# A nanobody against a helix-turn-helix regulator

The starting design is a nanobody that sets all three CDR loops against a mostly helical face of its target, a helix-turn-helix transcriptional regulator from Enterobacterales. All structures and binding outcomes here are computed predictions, not measurements.

Target sequence: MTAYELRLWRCGMGWTQERASEELGVSFPTYKRMELKRNGKLPATIPLTVEYATTTLTLKAMLQGFHQMNKAQVLIQLQQILSGDRNDT

Starting nanobody: EVKLVESGGGLVQPGGSLRLSCAASGFTSIIFLTGWYRQTPGKQRDLVADIKFDGNINYGDSVKGRFTISRDNTKNTVYLQMNSLKPEDTAVYYCARIGYDGGRWSEYWGQGTQVTVSS

Predicted structure:
């Protein structure tokens, strides 16, 4: 997960950076740095623990919609979220 | 191919109405947000309206009470009903989406549709 993708996740949740930091259990300054592209040549890399937390928070947000779906629709969406491995190509 | 196509723009008199459509095709992603944004020359894009996965809706202050966003999931289309149009509503209107698929968050933009409100 990149800093850009983290920003998109937060925007998709409809949260401010401050709200997202509270939901992730990190300080607001720490969260702000995670959304920045790094200065110099080091890419901003989101910790796997934070990436998994965003996945969990995403699933929690979707629970509100699951009661309006049939079982097959729910399984498709869960598979899309939980099969989040990137192709290495 | 993932595409967003806006339609419904045009020329209208003050006080008139238009309905914009944003049709999506080729999406396999879970859609978390679809929204309408507008831009006038020399200015930044402003939020007009968005609708989130859970159905929560947000409007820009200048359009609240006049514009209505709606969604038809069976047609994979989001609409913007624009009533009581004013000259200051003149802009290019863009549709955008935020989605998730294959472990990636992505944003998608349409090419825009011109709305012109003039007497």
């Amino acid at each position: 997960m990149t800093a850009y993708e983290l920003r998109l996740w937060r925007c998709g949740m409809g949260w401010t950076q401050e709200r997202a930091s509270e939901e992730l259990g990190v300080s607001f300054p720490t969260y702000k740095r995670m959304e920045l592209k790094r200065n110099g040549k080091l890419p901003a890399t989101i910790p796997l623990t934070v990436e998994y937390a965003t996945t969990t928070l995403t699933l929690k947000a979707m629970l509100q919609g699951f009661h309006q779906m049939n079982k097959a629709q729910v399984l498709i969406q869960l598979q899309q979220i939980l099969s989040g491995d990137r192709n290495d190509t | 191919e993932v595409k967003l196509v806006e339609s419904g723009g045009g020329l209208v008199q003050p006080g008139g109405s238009l309905r914009l459509s944003c049709a999506a095709s080729g999406f396999t992603s879970i859609i978390f947000l679809t929204g309408w944004y507008r831009q006038t020359p020399g200015k930044q894009r402003d939020l007009v309206a968005d609708i989130k996965f859970d159905g929560n809706i947000n409007y820009g202050d200048s359009v609240k009470g006049r514009f209505t966003i709606s969604r038809d999931n069976t047609k994979n289309t989001v609409y913007l009903q624009m009533n009581s149009l004013k000259p200051e509503d003149t802009a290019v209107y863009y549709c955008a989406r935020i989605g998730y698929d294959g472990g990636r968050w992505s944003e998608y933009w349409g090419q825009g549709t011109q709305v012109t409100v003039s007497s």

Numbering is sequential along each chain and follows no antibody scheme. From CDR3, Trp105 lies against target Glu5, Leu8, Trp9 and Thr58, Ile98 meets target Leu8 and Cys11, and Glu107 makes polar contacts with target Tyr4 and Arg7. Ile30 and Phe32 of CDR1 gather with Phe53 of CDR2 around target Met62. Each mutant is made from the template, meaning the best nanobody so far.

## CDR3 and the target's helices

The first mutant combines Trp105 to Tyr with Ser106 to Tyr, and it ranks lower. Ser106 only grazes target Leu8 in the template, whereas Trp105 covers a broad patch. The mutant cannot be placed reliably, so the cause could be the smaller ring, the added bulk next door, or both.

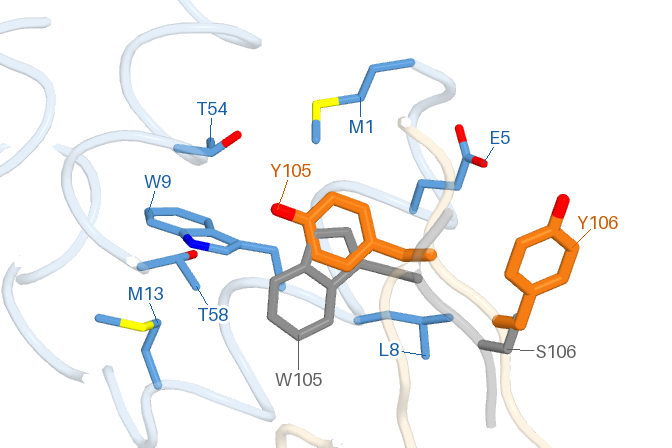
Trp105 to Tyr and Ser106 to Tyr, with old side chains gray, new ones orange, and target residues including Leu8, Trp9 and Thr58 blue. Only one of the repeated predictions is pictured each time, with dashes for its possible hydrogen bonds; only those that persist from model to model count as bonds in the text.

Ile30 to Leu, Asp101 to Gly and Trp105 to Phe together rank far lower. Asp101 has no stable partner, but Ile30 rests on target Met62, Gln77, Gln80 and Ile81, so with Trp105 two hydrophobic contacts change shape at once. No dependable pose emerges to show which matters more.

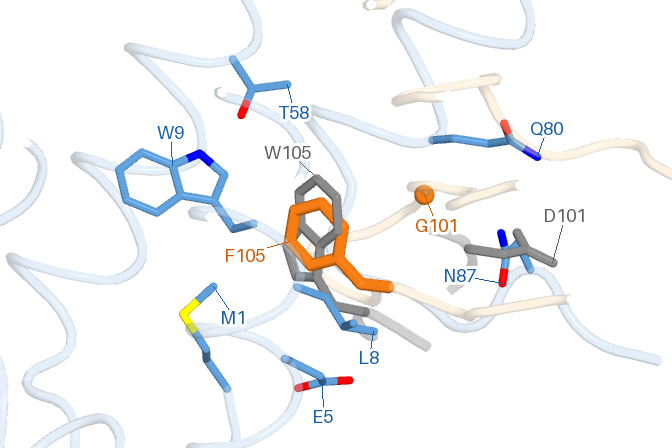
Trp105 to Phe and Asp101 to Gly, with target Leu8, Trp9, Gln80 and Asn87.

Gly102 to Glu leaves the ranking about the same. The glycine skims target Gln80 and Gly84, and the glutamate finds no lasting partner for its charge.

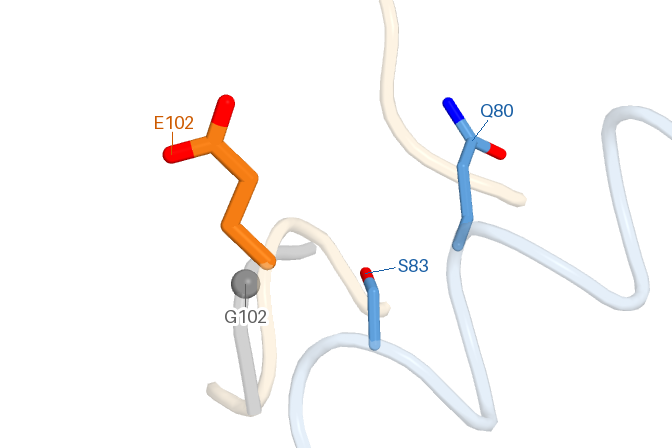
Gly102 to Glu, with target Gln80 and Ser83.

With Tyr100 to Phe, the design again ranks about level. Either ring lies on target Ile81, which suggests that the hydroxyl adds little. The starting design remains the template.

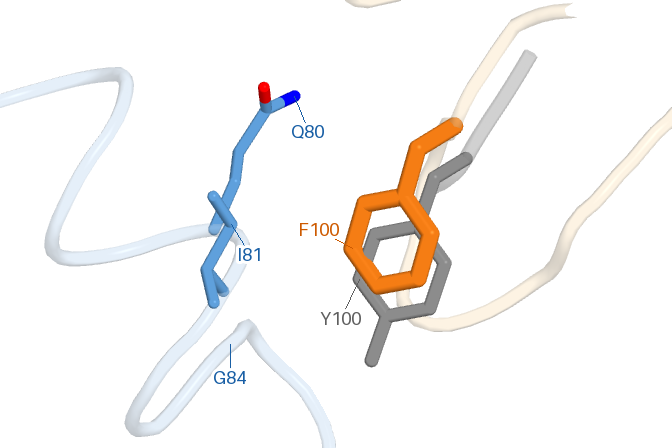
Tyr100 to Phe, with target Gln80, Ile81 and Gly84.

## CDR1 and CDR2 around target Gly14 and Met62

Lys52 to Ala ranks higher and becomes the template. The lysine lies against target Gly14, while alanine only brushes that residue and Met13, and the nanobody shifts. Binder Ile30 gains target Phe66 and Met69, and Ile31 gains target Ala61, although Phe32 loses target Gly12 and Thr58 and Trp105 loses target Glu5. Removing a long, charged side chain may let CDR1 settle onto more hydrophobic surface.

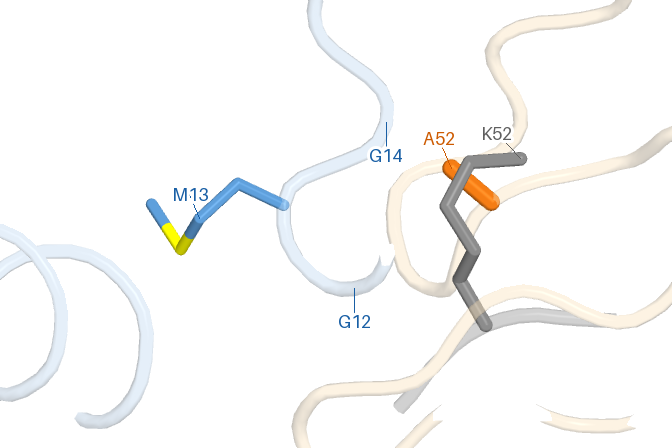
Lys52 to Ala, with target Gly12, Met13 and Gly14.

A mutant carrying Ile30 to Leu, Ile98 to Arg and Arg104 to Gly ranks far lower and has no reliable placement. In the template, Ile30 sits among target Met62, Phe66 and Met69, Ile98 rests on target Leu8 and Cys11, and Arg104 just reaches the target's tail. A charge beside that leucine is a plausible liability, but it cannot be separated from the other changes.

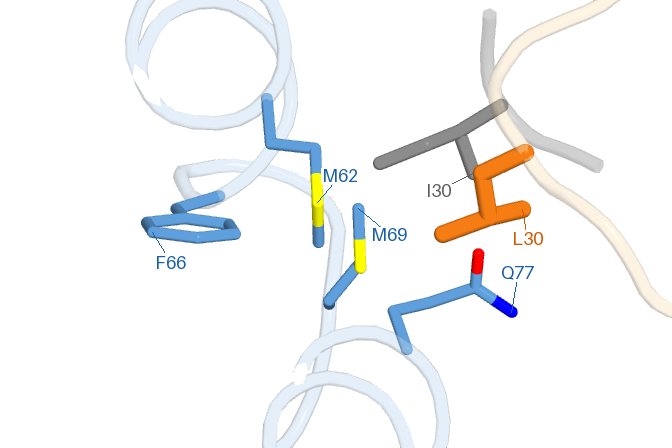
Ile30 to Leu, with target Met62, Phe66, Met69 and Gln77.

Pairing Ile31 to Ser with Tyr100 to Ile ranks higher, and both pass into the template. Ser31 gives up contact with target Ala61 and Met62. Ile100 loses the tyrosine's hydrogen bond to the target Gln80 backbone but fits against both Gln80 and Ile81. The pose moves again: Phe32 regains target Gly12 and Thr58, and the Ile30 backbone bonds to target Gln77, while some packing on target Phe66, Met13 and Cys11 goes. Reseating Phe32 may be the benefit, though neither mutation can take the credit alone.

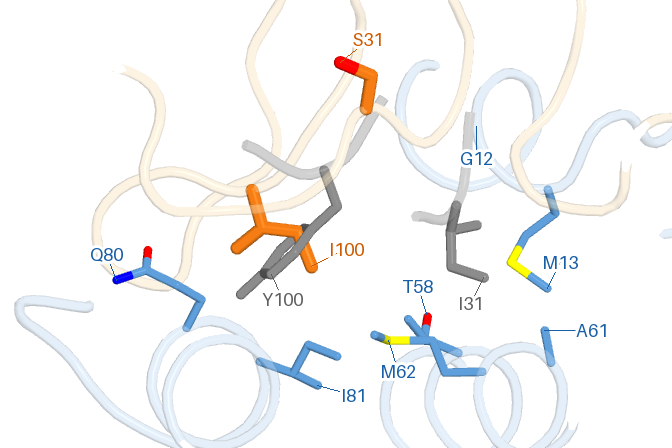
Tyr100 to Ile and Ile31 to Ser, with target Ala61, Met62, Gln80 and Ile81.

Phe32 to Ile, Leu33 to Ile and Phe53 to Ile rank far lower as a set. The original residues cover, respectively, target Gly12, Thr58 and Met62; Cys11; and Gly65 and Met69. The mutant's position is uncertain, but short, branched side chains probably cannot replace the reach and flat faces of two rings.

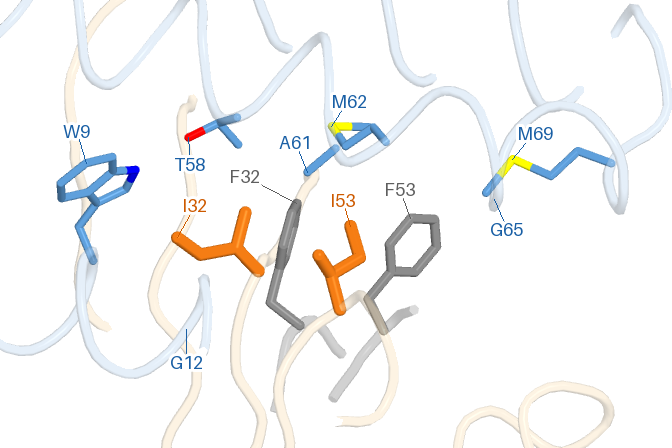
Phe32 to Ile and Phe53 to Ile, with target Gly12, Thr58, Met62, Gly65 and Met69.

Next come Leu33 to Tyr, Ala52 to Thr and Asp54 to Asn, which rank higher and are all carried forward. Their own contacts are light. Tyr33 trades the leucine's packing on target Cys11 for a glancing touch, while Thr52 now skims target Cys11, Gly12 and Gly14, and Asn54 just reaches target Ala61. The gain may be indirect, since binder Phe32 and Trp105 both pick up target Met13, whose flexible, sulfur-bearing side chain suits aromatic rings.

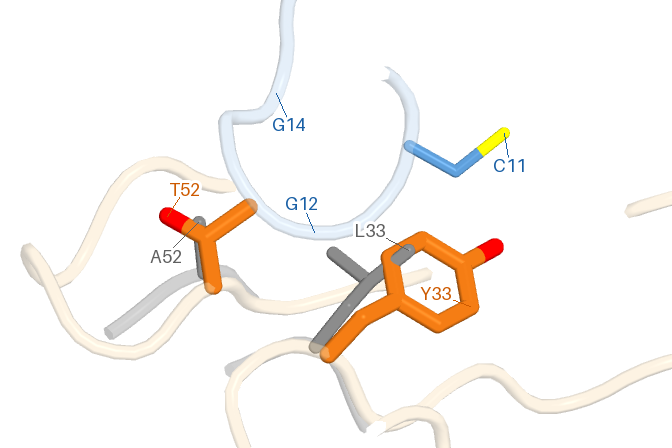
Leu33 to Tyr and Ala52 to Thr, with target Cys11, Gly12 and Gly14.

## The CDR3 glycines and binder Phe32

Ile98 to Leu, Gly102 to Ala and Gly103 to Ala give a mutant that ranks far lower. The local contacts do not explain it: Leu98 keeps target Leu8 and adds Cys11, Ala102 keeps a backbone hydrogen bond to target Gln80, and Ala103 adds another. Phe32 and Trp105 do lose target Met13, and the loop may also need backbone angles that favor glycine.

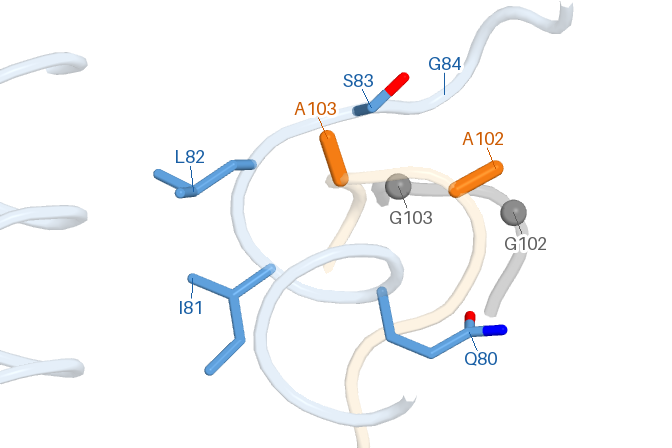
Gly102 to Ala and Gly103 to Ala, with target Gln80 through Gly84.

On its own, Phe32 to Arg ranks far lower. Arginine bonds to the target Gly12 backbone and still reaches target Met62, but it loses the ring's contacts with target Met13 and Thr58. The nanobody shifts, gaining hydrogen bonds to target Arg7 and Gly14 while binder residues 28 to 30 lose contacts. New polar bonds apparently cannot make up for a ring in this largely nonpolar site.

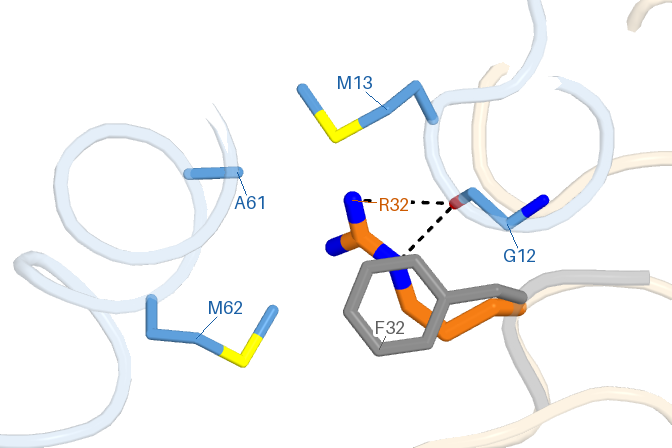
Phe32 to Arg, with the old binder laid onto the new pose beside target Gly12, Met13, Ala61 and Met62.

The combination of Phe32 to Asp, Ile100 to Thr and Gly102 to Leu ranks lower. Asp32 leaves the ring's site and only grazes target Gln77. Thr100 exchanges packing for a hydrogen bond to the target Gln80 backbone, and Leu102 loses the glycine's bond to that residue. CDR1 finds other contacts, including Ser31 on target Met62 and Ile30 on target Met69, which may cushion the loss.

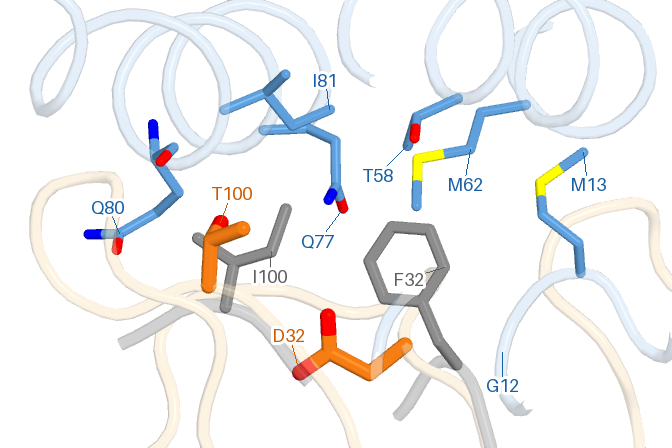
Phe32 to Asp and Ile100 to Thr, with target Met13, Met62, Gln77, Gln80 and Ile81.

## The target's first helix and the interface rim

Gly103 to Thr with Trp105 to Ser ranks far lower and yields no trustworthy pose. Gly103 hardly meets the target, whereas Trp105 spans target Glu5, Leu8, Trp9, Met13 and Thr58. Serine is too small to cover that surface, making it the likelier cause.

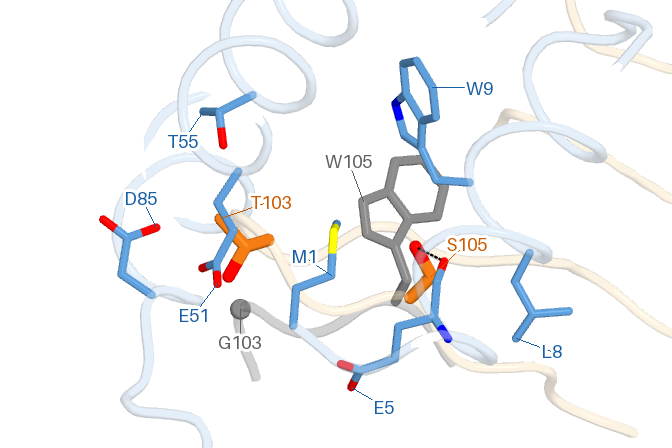
Trp105 to Ser and Gly103 to Thr, with target Glu5, Leu8, Trp9 and Asp85.

Ile30 to Thr, Tyr33 to Trp and Trp105 to Arg also rank far lower. The new contacts cannot be read with confidence. Tyr33 is peripheral, but the other two mutations put polar groups where the template has hydrophobic packing on target Met62 and Leu8, which probably costs more.

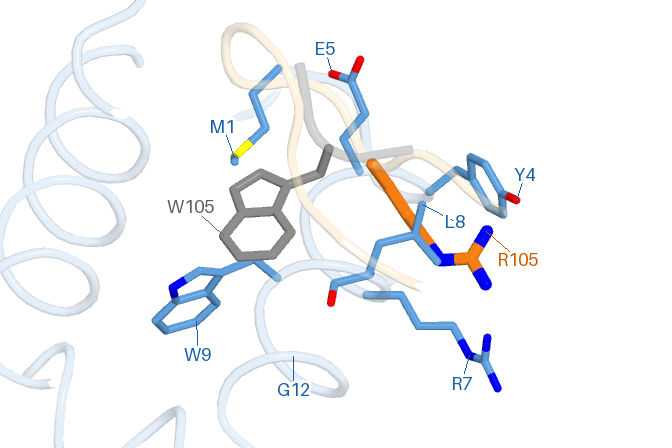
Trp105 to Arg, with the mutant laid onto the template's pose beside target Glu5, Leu8 and Trp9.

Changing Ile100 to Tyr and Glu107 to Ser leaves the rank essentially unchanged. Tyr100 keeps target Ile81 and makes a backbone bond to target Gln77, amid gains and losses nearby. Ser107, like the glutamate, bonds to target Tyr4 and touches Leu8, so a charge seems unnecessary there. The template stays as it is.

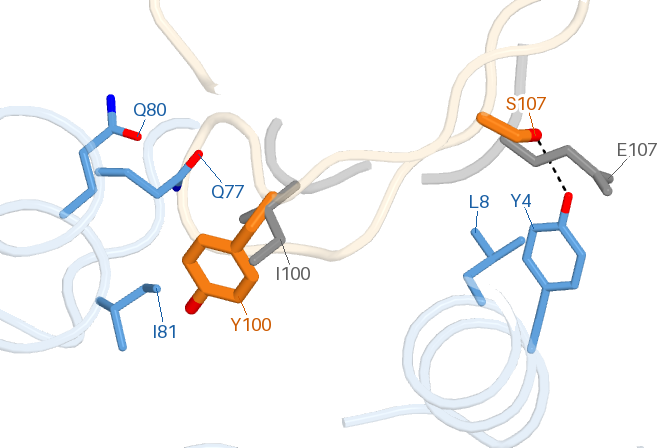
Ile100 to Tyr and Glu107 to Ser, with target Tyr4, Leu8, Gln77 and Ile81.

The single mutation Trp105 to Phe ranks far lower. Phenylalanine keeps target Leu8 and Trp9 and finds Met1, but no longer reaches Glu5, Met13 or Thr58. Binder Phe32 also loses target Met62, and Ile100 loses target Gln80. An aromatic ring alone is evidently not enough, and the site seems to need the full breadth of the indole.

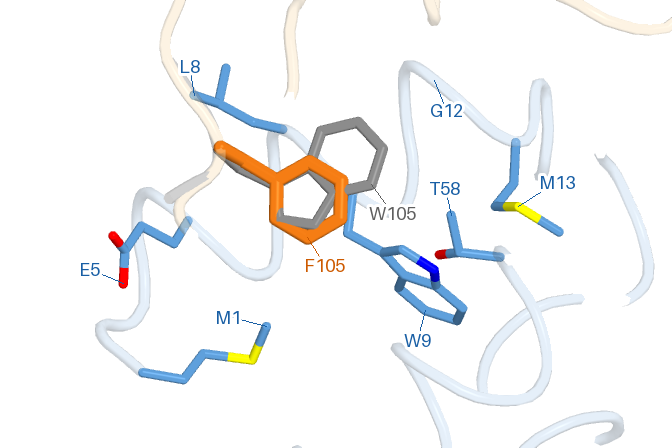
Trp105 to Phe, with target Met1, Leu8, Trp9, Met13 and Thr58.

With Ser29 to Arg, Ile30 to Phe and Trp105 to Arg, the design ranks far lower and has no well-defined pose. Larger side chains replace Ser29 on target Gln80 and Ile30 on target Met62 and Gln77. Crowding there may compound the loss of the indole.

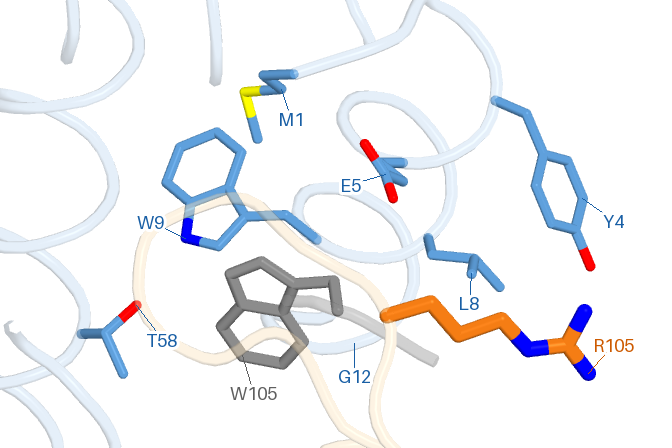
Trp105 to Arg, with target Glu5, Leu8, Trp9 and Thr58.

Thr28 to Arg, Ile100 to Trp and Trp105 to Leu together rank lower. Arg28 loses the backbone bond to target Gln77, and Leu105 holds only target Leu8 and Trp9. Trp100 keeps target Gln80 and Ile81 and extends to Thr58, perhaps recovering some of the surface that position 105 vacates.

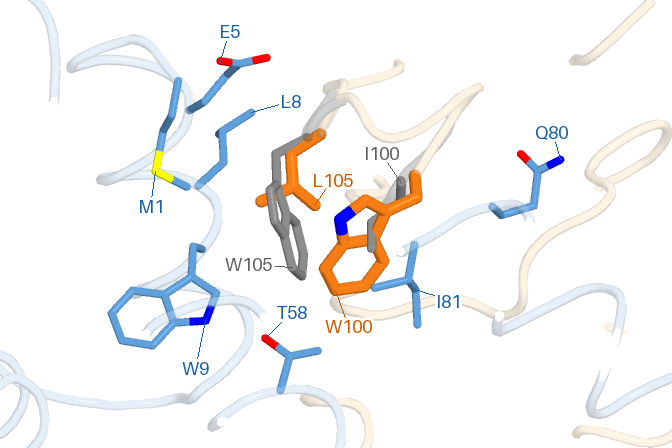
Trp105 to Leu and Ile100 to Trp, with target Leu8, Trp9, Thr58, Gln80 and Ile81.

Tyr33 to Arg ranks about even with the template and is not kept. Where tyrosine only brushes target Cys11, arginine lies against it and bonds to its backbone, but Phe32 and Trp105 lose target Met13. The two effects may cancel.

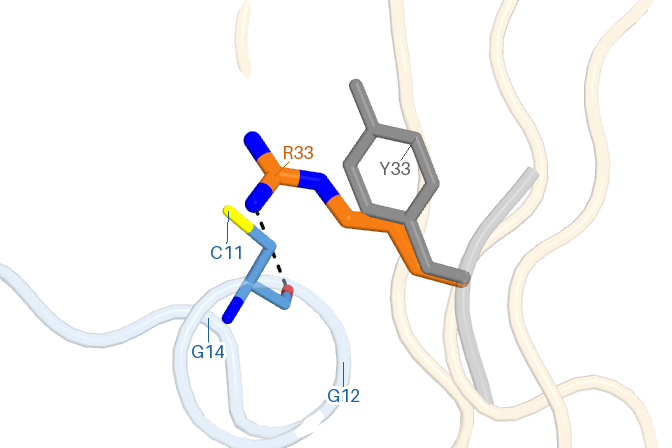
Tyr33 to Arg, with target Cys11, Gly12 and Gly14.

## The whole interface

The best design carries Ile31 to Ser, Leu33 to Tyr, Lys52 to Thr (by way of Ala), Asp54 to Asn and Tyr100 to Ile. It ranks far higher than the start, and its interface is predicted with confidence.

Final nanobody: EVKLVESGGGLVQPGGSLRLSCAASGFTSISFYTGWYRQTPGKQRDLVADITFNGNINYGDSVKGRFTISRDNTKNTVYLQMNSLKPEDTAVYYCARIGIDGGRWSEYWGQGTQVTVSS

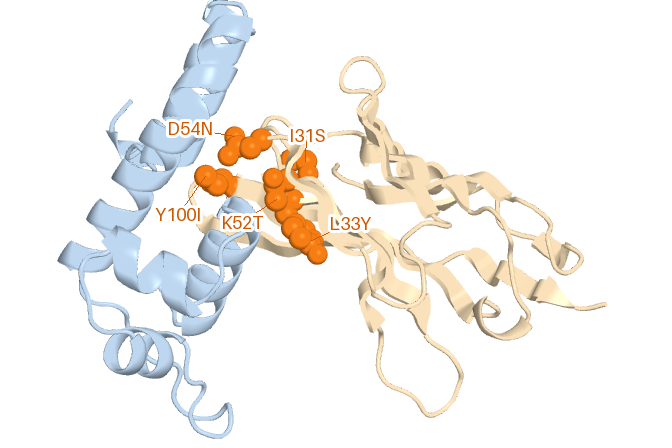
The whole final complex, with the target pale blue, the binder pale orange and side chains that differ from the start as orange spheres.

The predictions favor a binder built around two aromatic residues: Trp105 across target Leu8, Trp9, Met13 and Thr58, and Phe32 against target Gly12, Met13, Thr58 and Met62. Single mutations support both. Binder Ile30, Phe53 and Ile98 add hydrophobic packing, and they and the glycines at 102 and 103 look worth keeping, although that evidence comes mostly from combined mutations.

The rim allows more freedom. Position 100 takes a branched or aromatic hydrophobic residue against target Ile81, position 107 can bond to target Tyr4 with Glu or Ser, position 33 accepts Tyr or Arg, and position 102 tolerates Glu in the starting pose. At 52, a small, uncharged side chain is favored over lysine. For predicted binding, the things to avoid are shrinking Trp105, putting charge into either aromatic site, and giving up central packing for extra hydrogen bonds.